The target was the TAR DNA-binding protein 43 N-terminal domain-containing protein from Meloidogyne.

Target sequence: MSEQRFVKVREDGEIVAVPLSPTGELSLHMLKIAFPRAYGLKYTDQIVPTRPNPSKYLVYFDGKEFFSDPIAGWNGIFEVMCTPPPPSPPRRPMSGILS

Starting nanobody binder, numbered sequentially along the chain: QVQLQESGGGLVQAGGSLRLSCAASGRSFRNLLMGWYRQAPGKERELVATIFARGPTYYADSVRGRFTIARDNAKNTVYLQMNSLNPEDTAVYYCNAFILFDDSDDSRQYWGQGTQVTVSS

Structure prediction before any mutation:
């Protein structure tokens, strides 16, 4: 049986596996199931993972559905690019205690 | 090591229902992506449904609204409820699991042996 391929995707330190299509692309639809606010994908400088300002490489997106196989392949850890979450509703009682 | 055991396949009339089960042994569901794939004769294997460790589910367009994937983390088992079956759903159905180990570049993929689903008209 052929091997299913997947990509490891990180958001805020958490890593989630996302399956690739049979032709080796990642669908935006599938990515959004795992990360509802996703709009893009990038990978970082592989020299030092803790580097504070890593080089970034955008994964090509065809403008419709698919992220294409990056030059270095899908074997690393990719960072998802997400819109910000909606703001929380305001709460009052605890803010007066901080200071 | 993880082993996957499918069950619930068989012969059913068009319009009928089946429920597939896939039990995973030897590993908890933490960092476990599970899914169902199918392969009809002469066709490439296709993803049918998947459930992410965090709970979200995906369905192929051909089964959306008719199939439901669910997970019982206490039993390390995923289920595929298949309703309104038609002859084009005839295939061998395979369970698949991906395990992502914490803080490791190690990942493992496991397949079940497959269970035949045959839908007669």

All structures and effects on binding were computational predictions of the interface, and none was measured.

The variant with D to E at position 102 was predicted to bind about as strongly as the starting design. Neither acidic side chain at this CDR3 position held a steady contact with the target, so the extra methylene apparently had little to act on. The starting design remained the running best.

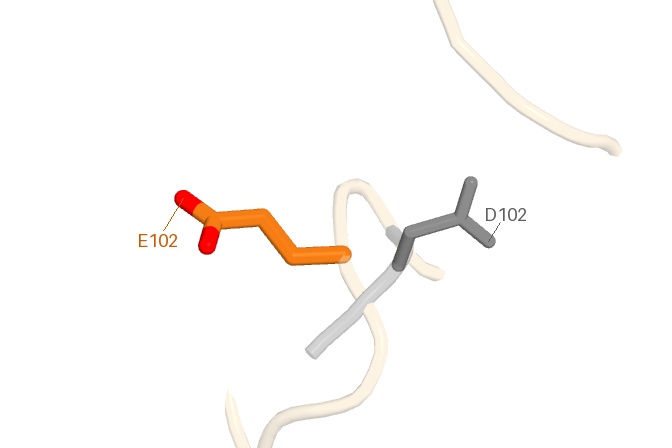
D to E at position 102, with no target residue near enough to draw; close-ups show the old side chain in gray, the new one in orange and target residues in blue. These views use one predicted model apiece and draw its polar contacts as dashes; the text counts only contacts that most of the models share.

T to Y at position 57, in CDR2, strongly disfavored predicted binding and was dropped. The threonine had only grazed target I33, and with tyrosine the binder could not be placed reliably. A large ring may have disturbed the neighboring binder residues P56 and Y58, which both rested against the target's helix.

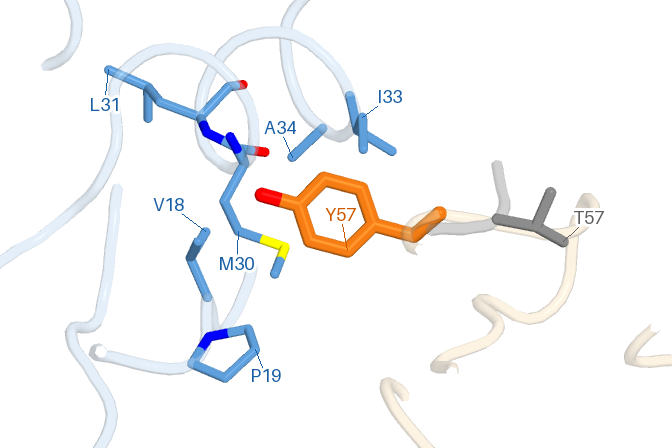
T to Y at position 57, overlaid on the earlier design's pose, with target V18, P19, M30, L31, I33 and A34.

N to S at position 31 was unfavorable for predicted binding and was not kept. This CDR1 asparagine had no lasting contact with the target, yet the serine variant's binding mode was uncertain. The contacts did not explain the loss.

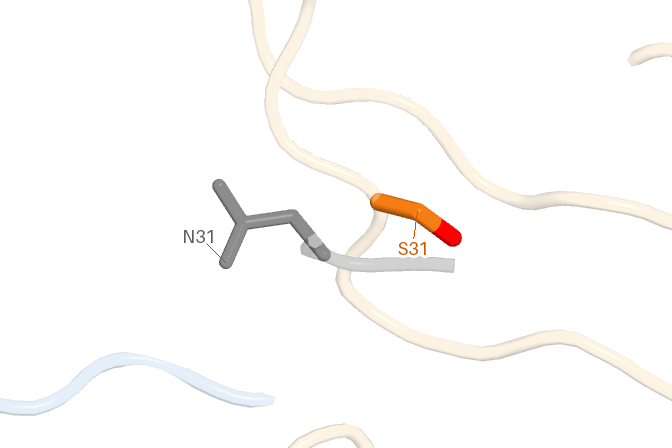
N to S at position 31, with no target residue close enough to be shown.

For this binder, F to G at position 98 was predicted to hinder binding severely, and it was discarded. The CDR3 phenylalanine had lain against F6 on a target strand, and the glycine variant gave no dependable complex. Removing the side chain probably cost both a hydrophobic contact and some stiffness at the base of the loop.

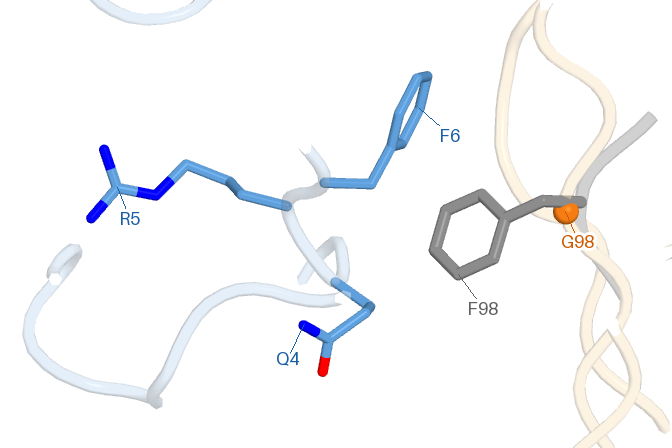
F to G at position 98, superimposed on the earlier design's pose, with target Q4, R5 and F6.

Predicted affinity for Y to M at position 58 was badly compromised, leaving the running best unchanged. The CDR2 tyrosine had covered M30 and I33 on the target's helix, whereas methionine left the binder's placement in doubt. Methionine is also hydrophobic, so this patch may have needed the breadth and rigidity of a ring.

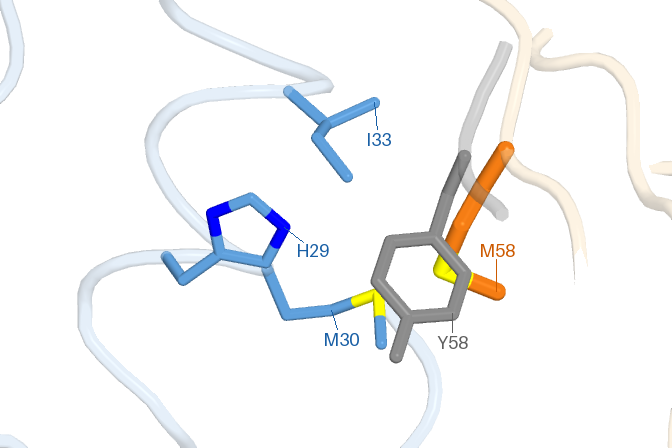
Y to M at position 58, with target H29, M30 and I33.

The modelled interaction of the variant with N to S at position 96 was far weaker than that of the running best, which stayed in place. The asparagine, at the start of CDR3, had made no steady target contact, but serine yielded no reliable pose. A role in supporting the loop was possible, though the contacts offered no explanation.

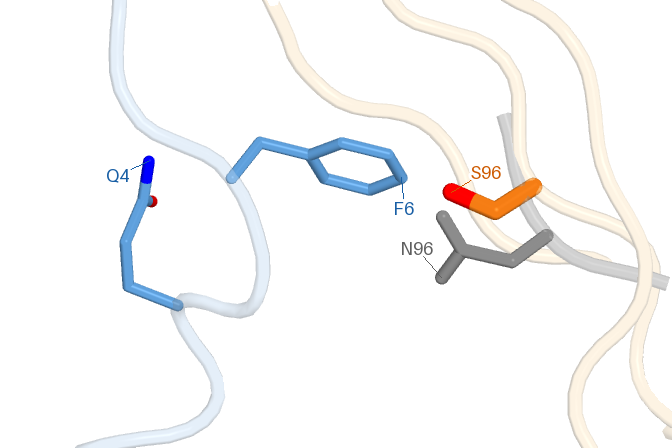
N to S at position 96, with target Q4 and F6.

F to K at position 52, within CDR2, heavily disfavored computed binding and was set aside. The phenylalanine had nestled between target strand residues V18 and P19 and helix residues M30, I33 and A34. With lysine, no trustworthy arrangement emerged, plausibly because a charge is costly to bury among such nonpolar side chains.

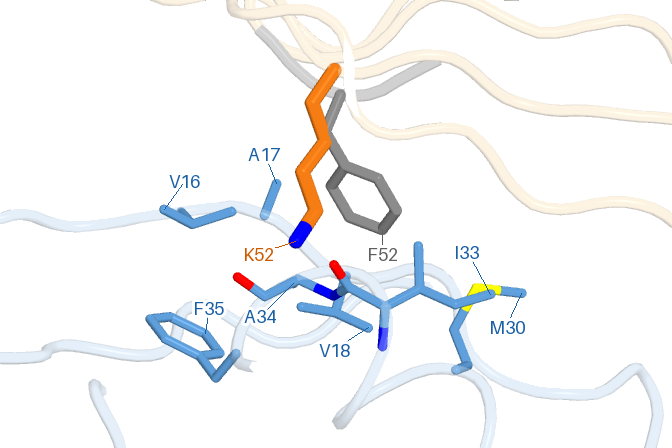
F to K at position 52, laid onto the earlier design's pose, with target V16, A17, V18, M30, I33, A34 and F35.

L to W at position 33 was predicted to be highly unfavorable for binding and went no further. The binder's CDR1 leucine had sat against target A17 and P19, and the tryptophan variant could not be positioned with confidence. The indole was probably too bulky for a site so close to the target's strand.

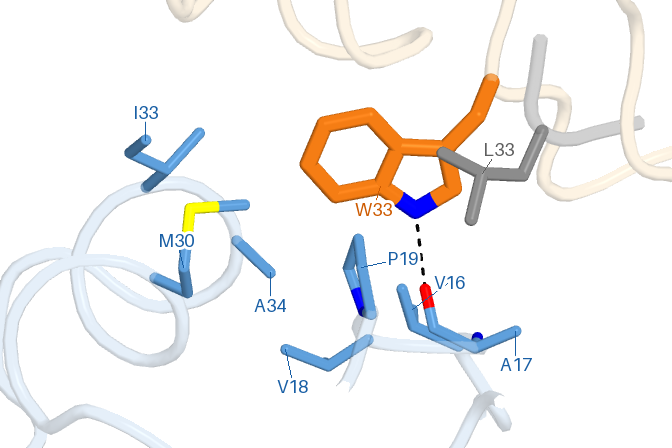
L to W at position 33, with target V16 to P19, M30, I33 and A34.

For this binder, L to I at position 100 helped predicted binding. The CDR3 leucine had only brushed target K8, while isoleucine settled against K8, I15 and A17, although binder L33 lost touch with target P19. The two side chains are the same size, so branching nearer the backbone seemed to fit this strand surface better. This variant became the running best.

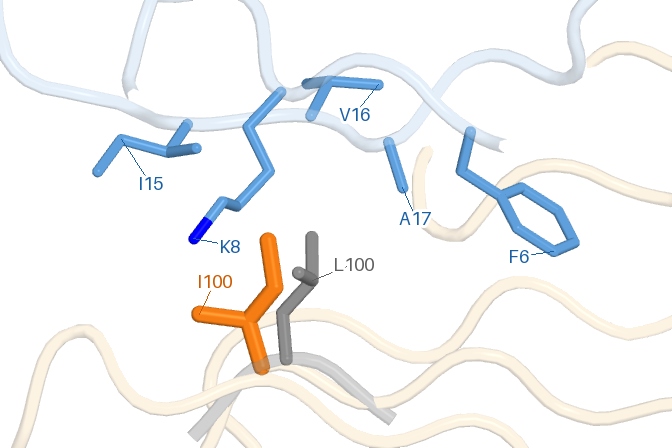
L to I at position 100, with target F6, K8, I15, V16 and A17.

Computed affinity for Y to F at position 58 was essentially unaltered, and tyrosine was retained. Both rings lay against target H29, M30 and I33. Taken with the methionine result, this suggested that the aromatic ring mattered and the hydroxyl added little.

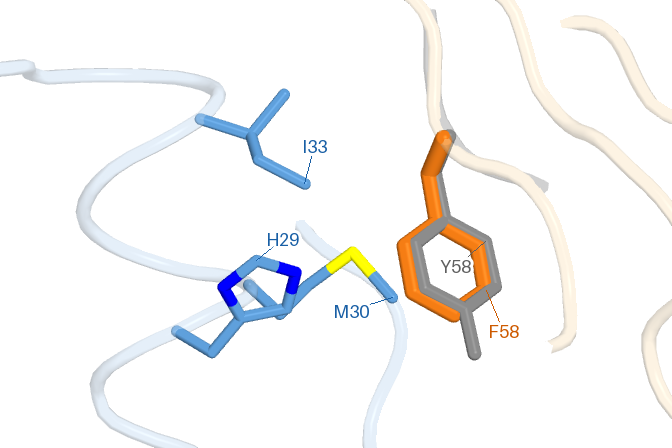
Y to F at position 58, with target H29, M30 and I33.

The interaction made by the variant with P to F at position 56 was predicted to lose strength against the running best, so proline stayed. Phenylalanine kept proline's contact with target I33 and reached target A34 and P36, while binder R54 gained a hydrogen bond to the backbone of target A34. These additions did not account for the loss; proline's rigidity may have been worth more to CDR2.

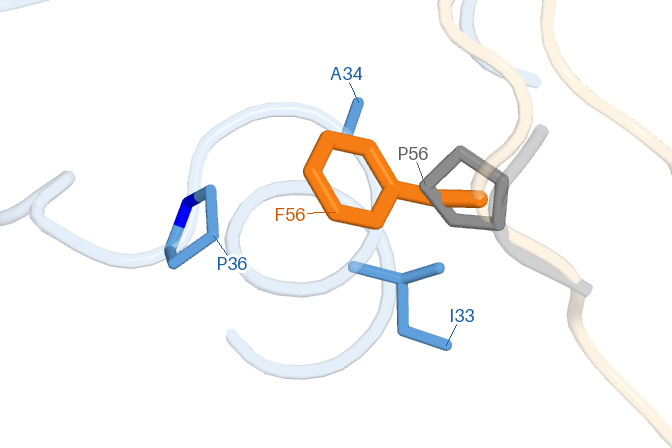
P to F at position 56, with target I33, A34 and P36.

F to Y at position 52, in the binder's CDR2, disfavored predicted binding and was not adopted. Tyrosine hydrogen-bonded to the backbone of target A17 and still met I33 and A34, but gave up phenylalanine's contacts with V16, V18, P19 and M30. Binder R54 also lost its salt bridge to target E11. As with lysine, a polar group seemed a poor match for this hydrophobic site, here perhaps shifting the ring.

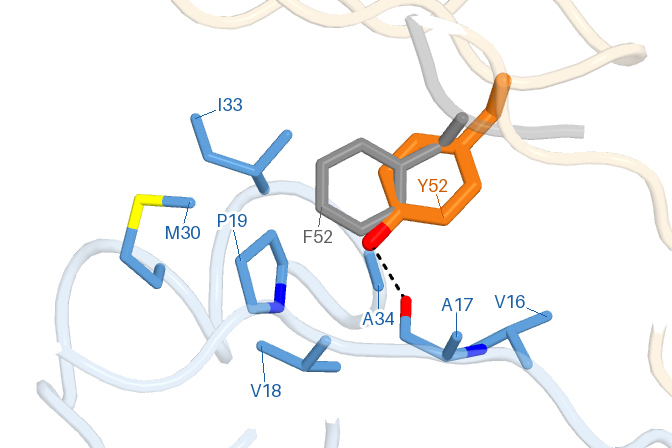
F to Y at position 52, with target V16 to P19, M30, I33 and A34.

F to V at position 98 was about neutral for modelled binding, and the running best stood. Valine preserved the contacts with target F6 and A17. Elsewhere, binder L33 and L47 picked up target P19 and binder S107 met target K8, while binder L33 left target F6 and binder Y37 and Q109 lost interactions with target Q4. Unlike glycine, a compact hydrophobic side chain appeared sufficient.

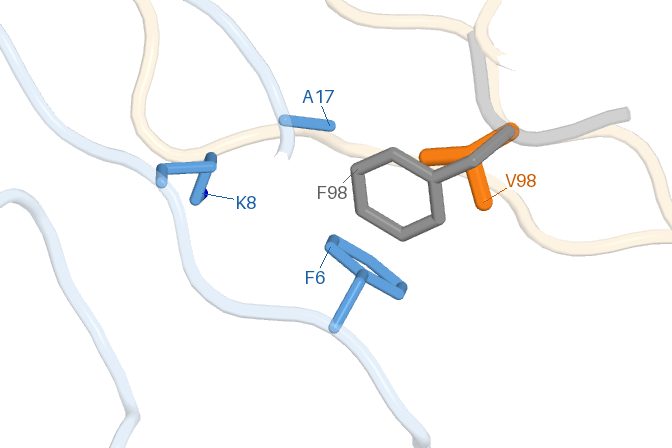
F to V at position 98, with target F6, K8 and A17.

For this binder, L to S at position 32 was predicted to help binding. Neither side chain at this CDR1 position touched the target steadily. However, binder L33 gained contacts with target V18 and P19, and binder F98 with target K8, while binder Y58 lost target H29. The benefit was probably indirect, with the smaller residue letting the loop settle differently. The substitution joined I100 in the running best.

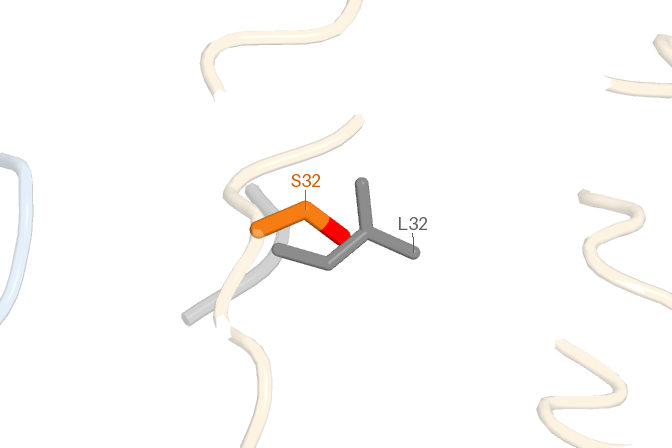
L to S at position 32, with no target residue within drawing range.

Expected affinity for S to D at position 107 was compromised, and serine was kept. Aspartate replaced this CDR3 serine's hydrogen bond to target K8 with a salt bridge. Binder Y58 regained target H29, but K8 lost its contact with binder F98 and its hydrogen bond to the backbone of binder D105. The new charge pair may have drawn the lysine out of a better arrangement.

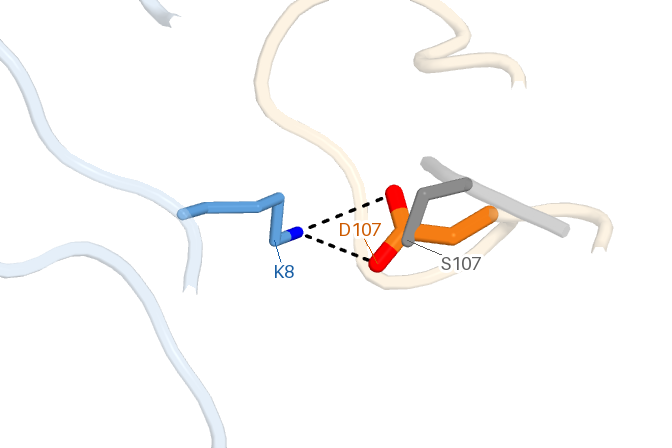
S to D at position 107, with target K8.

The variant with N to Y at position 96 was predicted to bind far more weakly than the running best and was discarded. The asparagine now just skimmed target F6, and tyrosine left the binding mode unresolved. Since both a smaller and a larger replacement had fared badly, asparagine's particular shape and hydrogen bonding may have supported the base of CDR3.

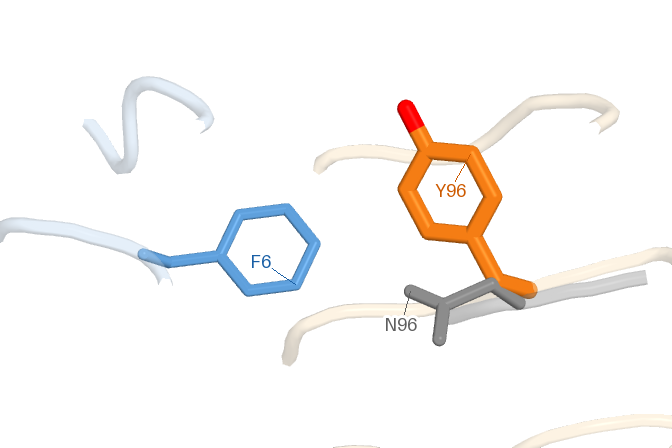
N to Y at position 96, with target F6.

F to S at position 98, within CDR3, disfavored modelled binding and was not carried forward. Phenylalanine had reached target F6, K8 and A17, but serine met only F6. Binder S107 gained a contact with target F6 as binder L33 lost one. Alongside the glycine and valine results, this pointed to a need for enough nonpolar bulk to span target F6 and A17.

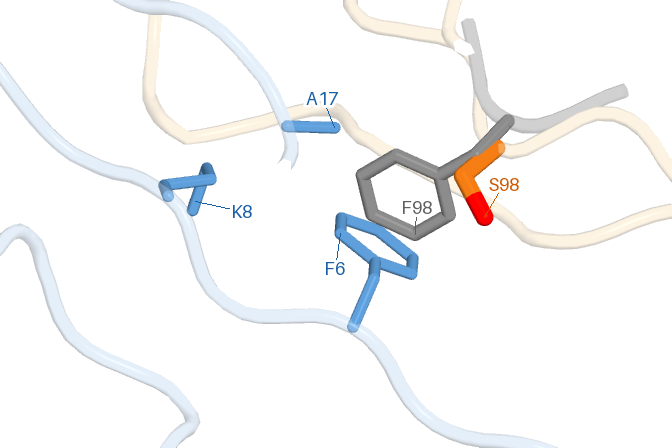
F to S at position 98, with target F6, K8 and A17.

S to T at position 104 was roughly neutral for predicted binding, so the running best did not change. The CDR3 serine had lightly touched target I15 and I77, whereas threonine made no persistent contact, and binder Y58 recovered target H29. Those glancing contacts seemed to contribute little.

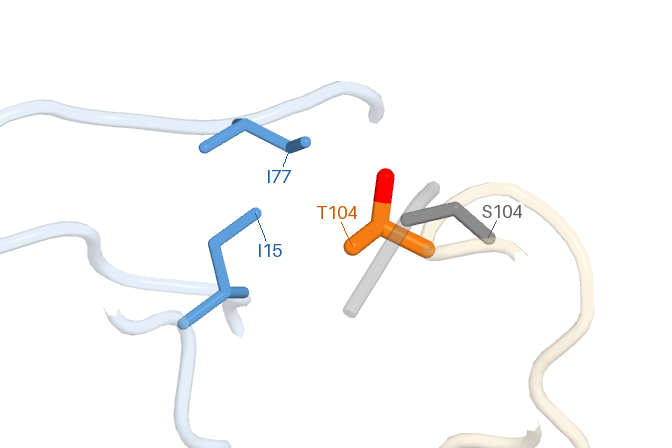
S to T at position 104, with target I15 and I77.

For this binder, L to T at position 33 helped computed binding. Threonine kept leucine's contacts with target F6 and A17, gave up V18 and P19, and added a hydrogen bond to the backbone of A17. Binder Y58 regained target H29, while binder I100 lost target K8, V16 and A17. In contrast to tryptophan, a small side chain with a hydroxyl seemed well suited to approaching the strand and bonding to its backbone. This variant became the running best.

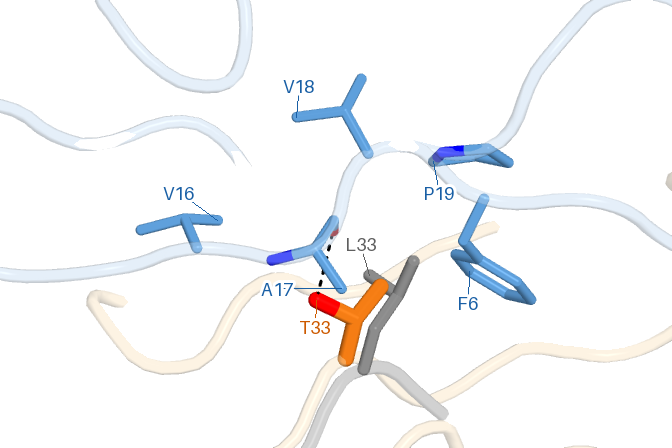
L to T at position 33, with target F6, V16, A17, V18 and P19.

The best design overall combined L to I at position 100, L to S at position 32 and L to T at position 33. It was predicted to bind far better than the starting design, and its interface was modelled with confidence.

Final binder sequence: QVQLQESGGGLVQAGGSLRLSCAASGRSFRNSTMGWYRQAPGKERELVATIFARGPTYYADSVRGRFTIARDNAKNTVYLQMNSLNPEDTAVYYCNAFIIFDDSDDSRQYWGQGTQVTVSS

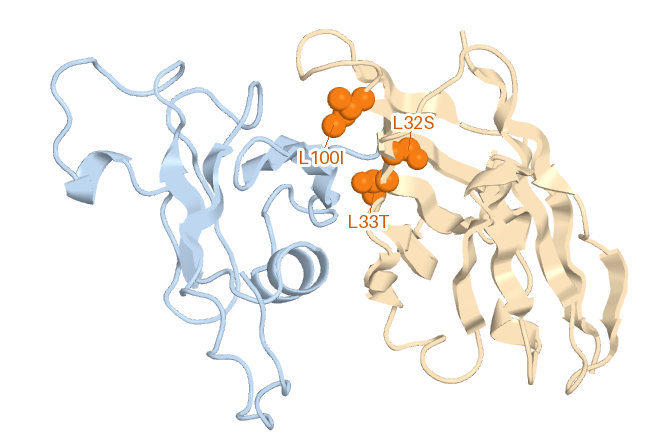
The whole final complex, with the target in pale blue, the binder in pale orange and the side chains that differ from the start as orange spheres.

Against this target, the predictions favored a hydrophobic anchor from CDR2. Binder F52 filled the site formed by target V16, V18, P19, M30, I33 and A34. Beside it, they favored proline at binder position 56 and an aromatic ring, tyrosine or phenylalanine, at 58 to cover target H29, M30 and I33.

Along the target's strands, they favored threonine at binder position 33 for the backbone of A17, a nonpolar side chain such as phenylalanine or valine at 98 for F6 and A17, isoleucine at 100 beside I15, and serine at 107 for K8. They also preferred binder S32, N96 and N31, the last of which hydrogen-bonded to the backbone of target I15 in the final model. Binder R54 paired with target E11 and E14, and binder Y37, R45, Q109 and W111 held the target's N-terminal end, though these positions were never varied.

The predictions disfavored charge or a hydroxyl at binder position 52, large rings at 33, 56, 57 or 96, a flexible methionine at 58, glycine or serine at 98, serine at 31 or 96, and aspartate at 107. Conservative changes at 102 and 104 made little difference, and an added contact or salt bridge did not by itself mean stronger predicted binding.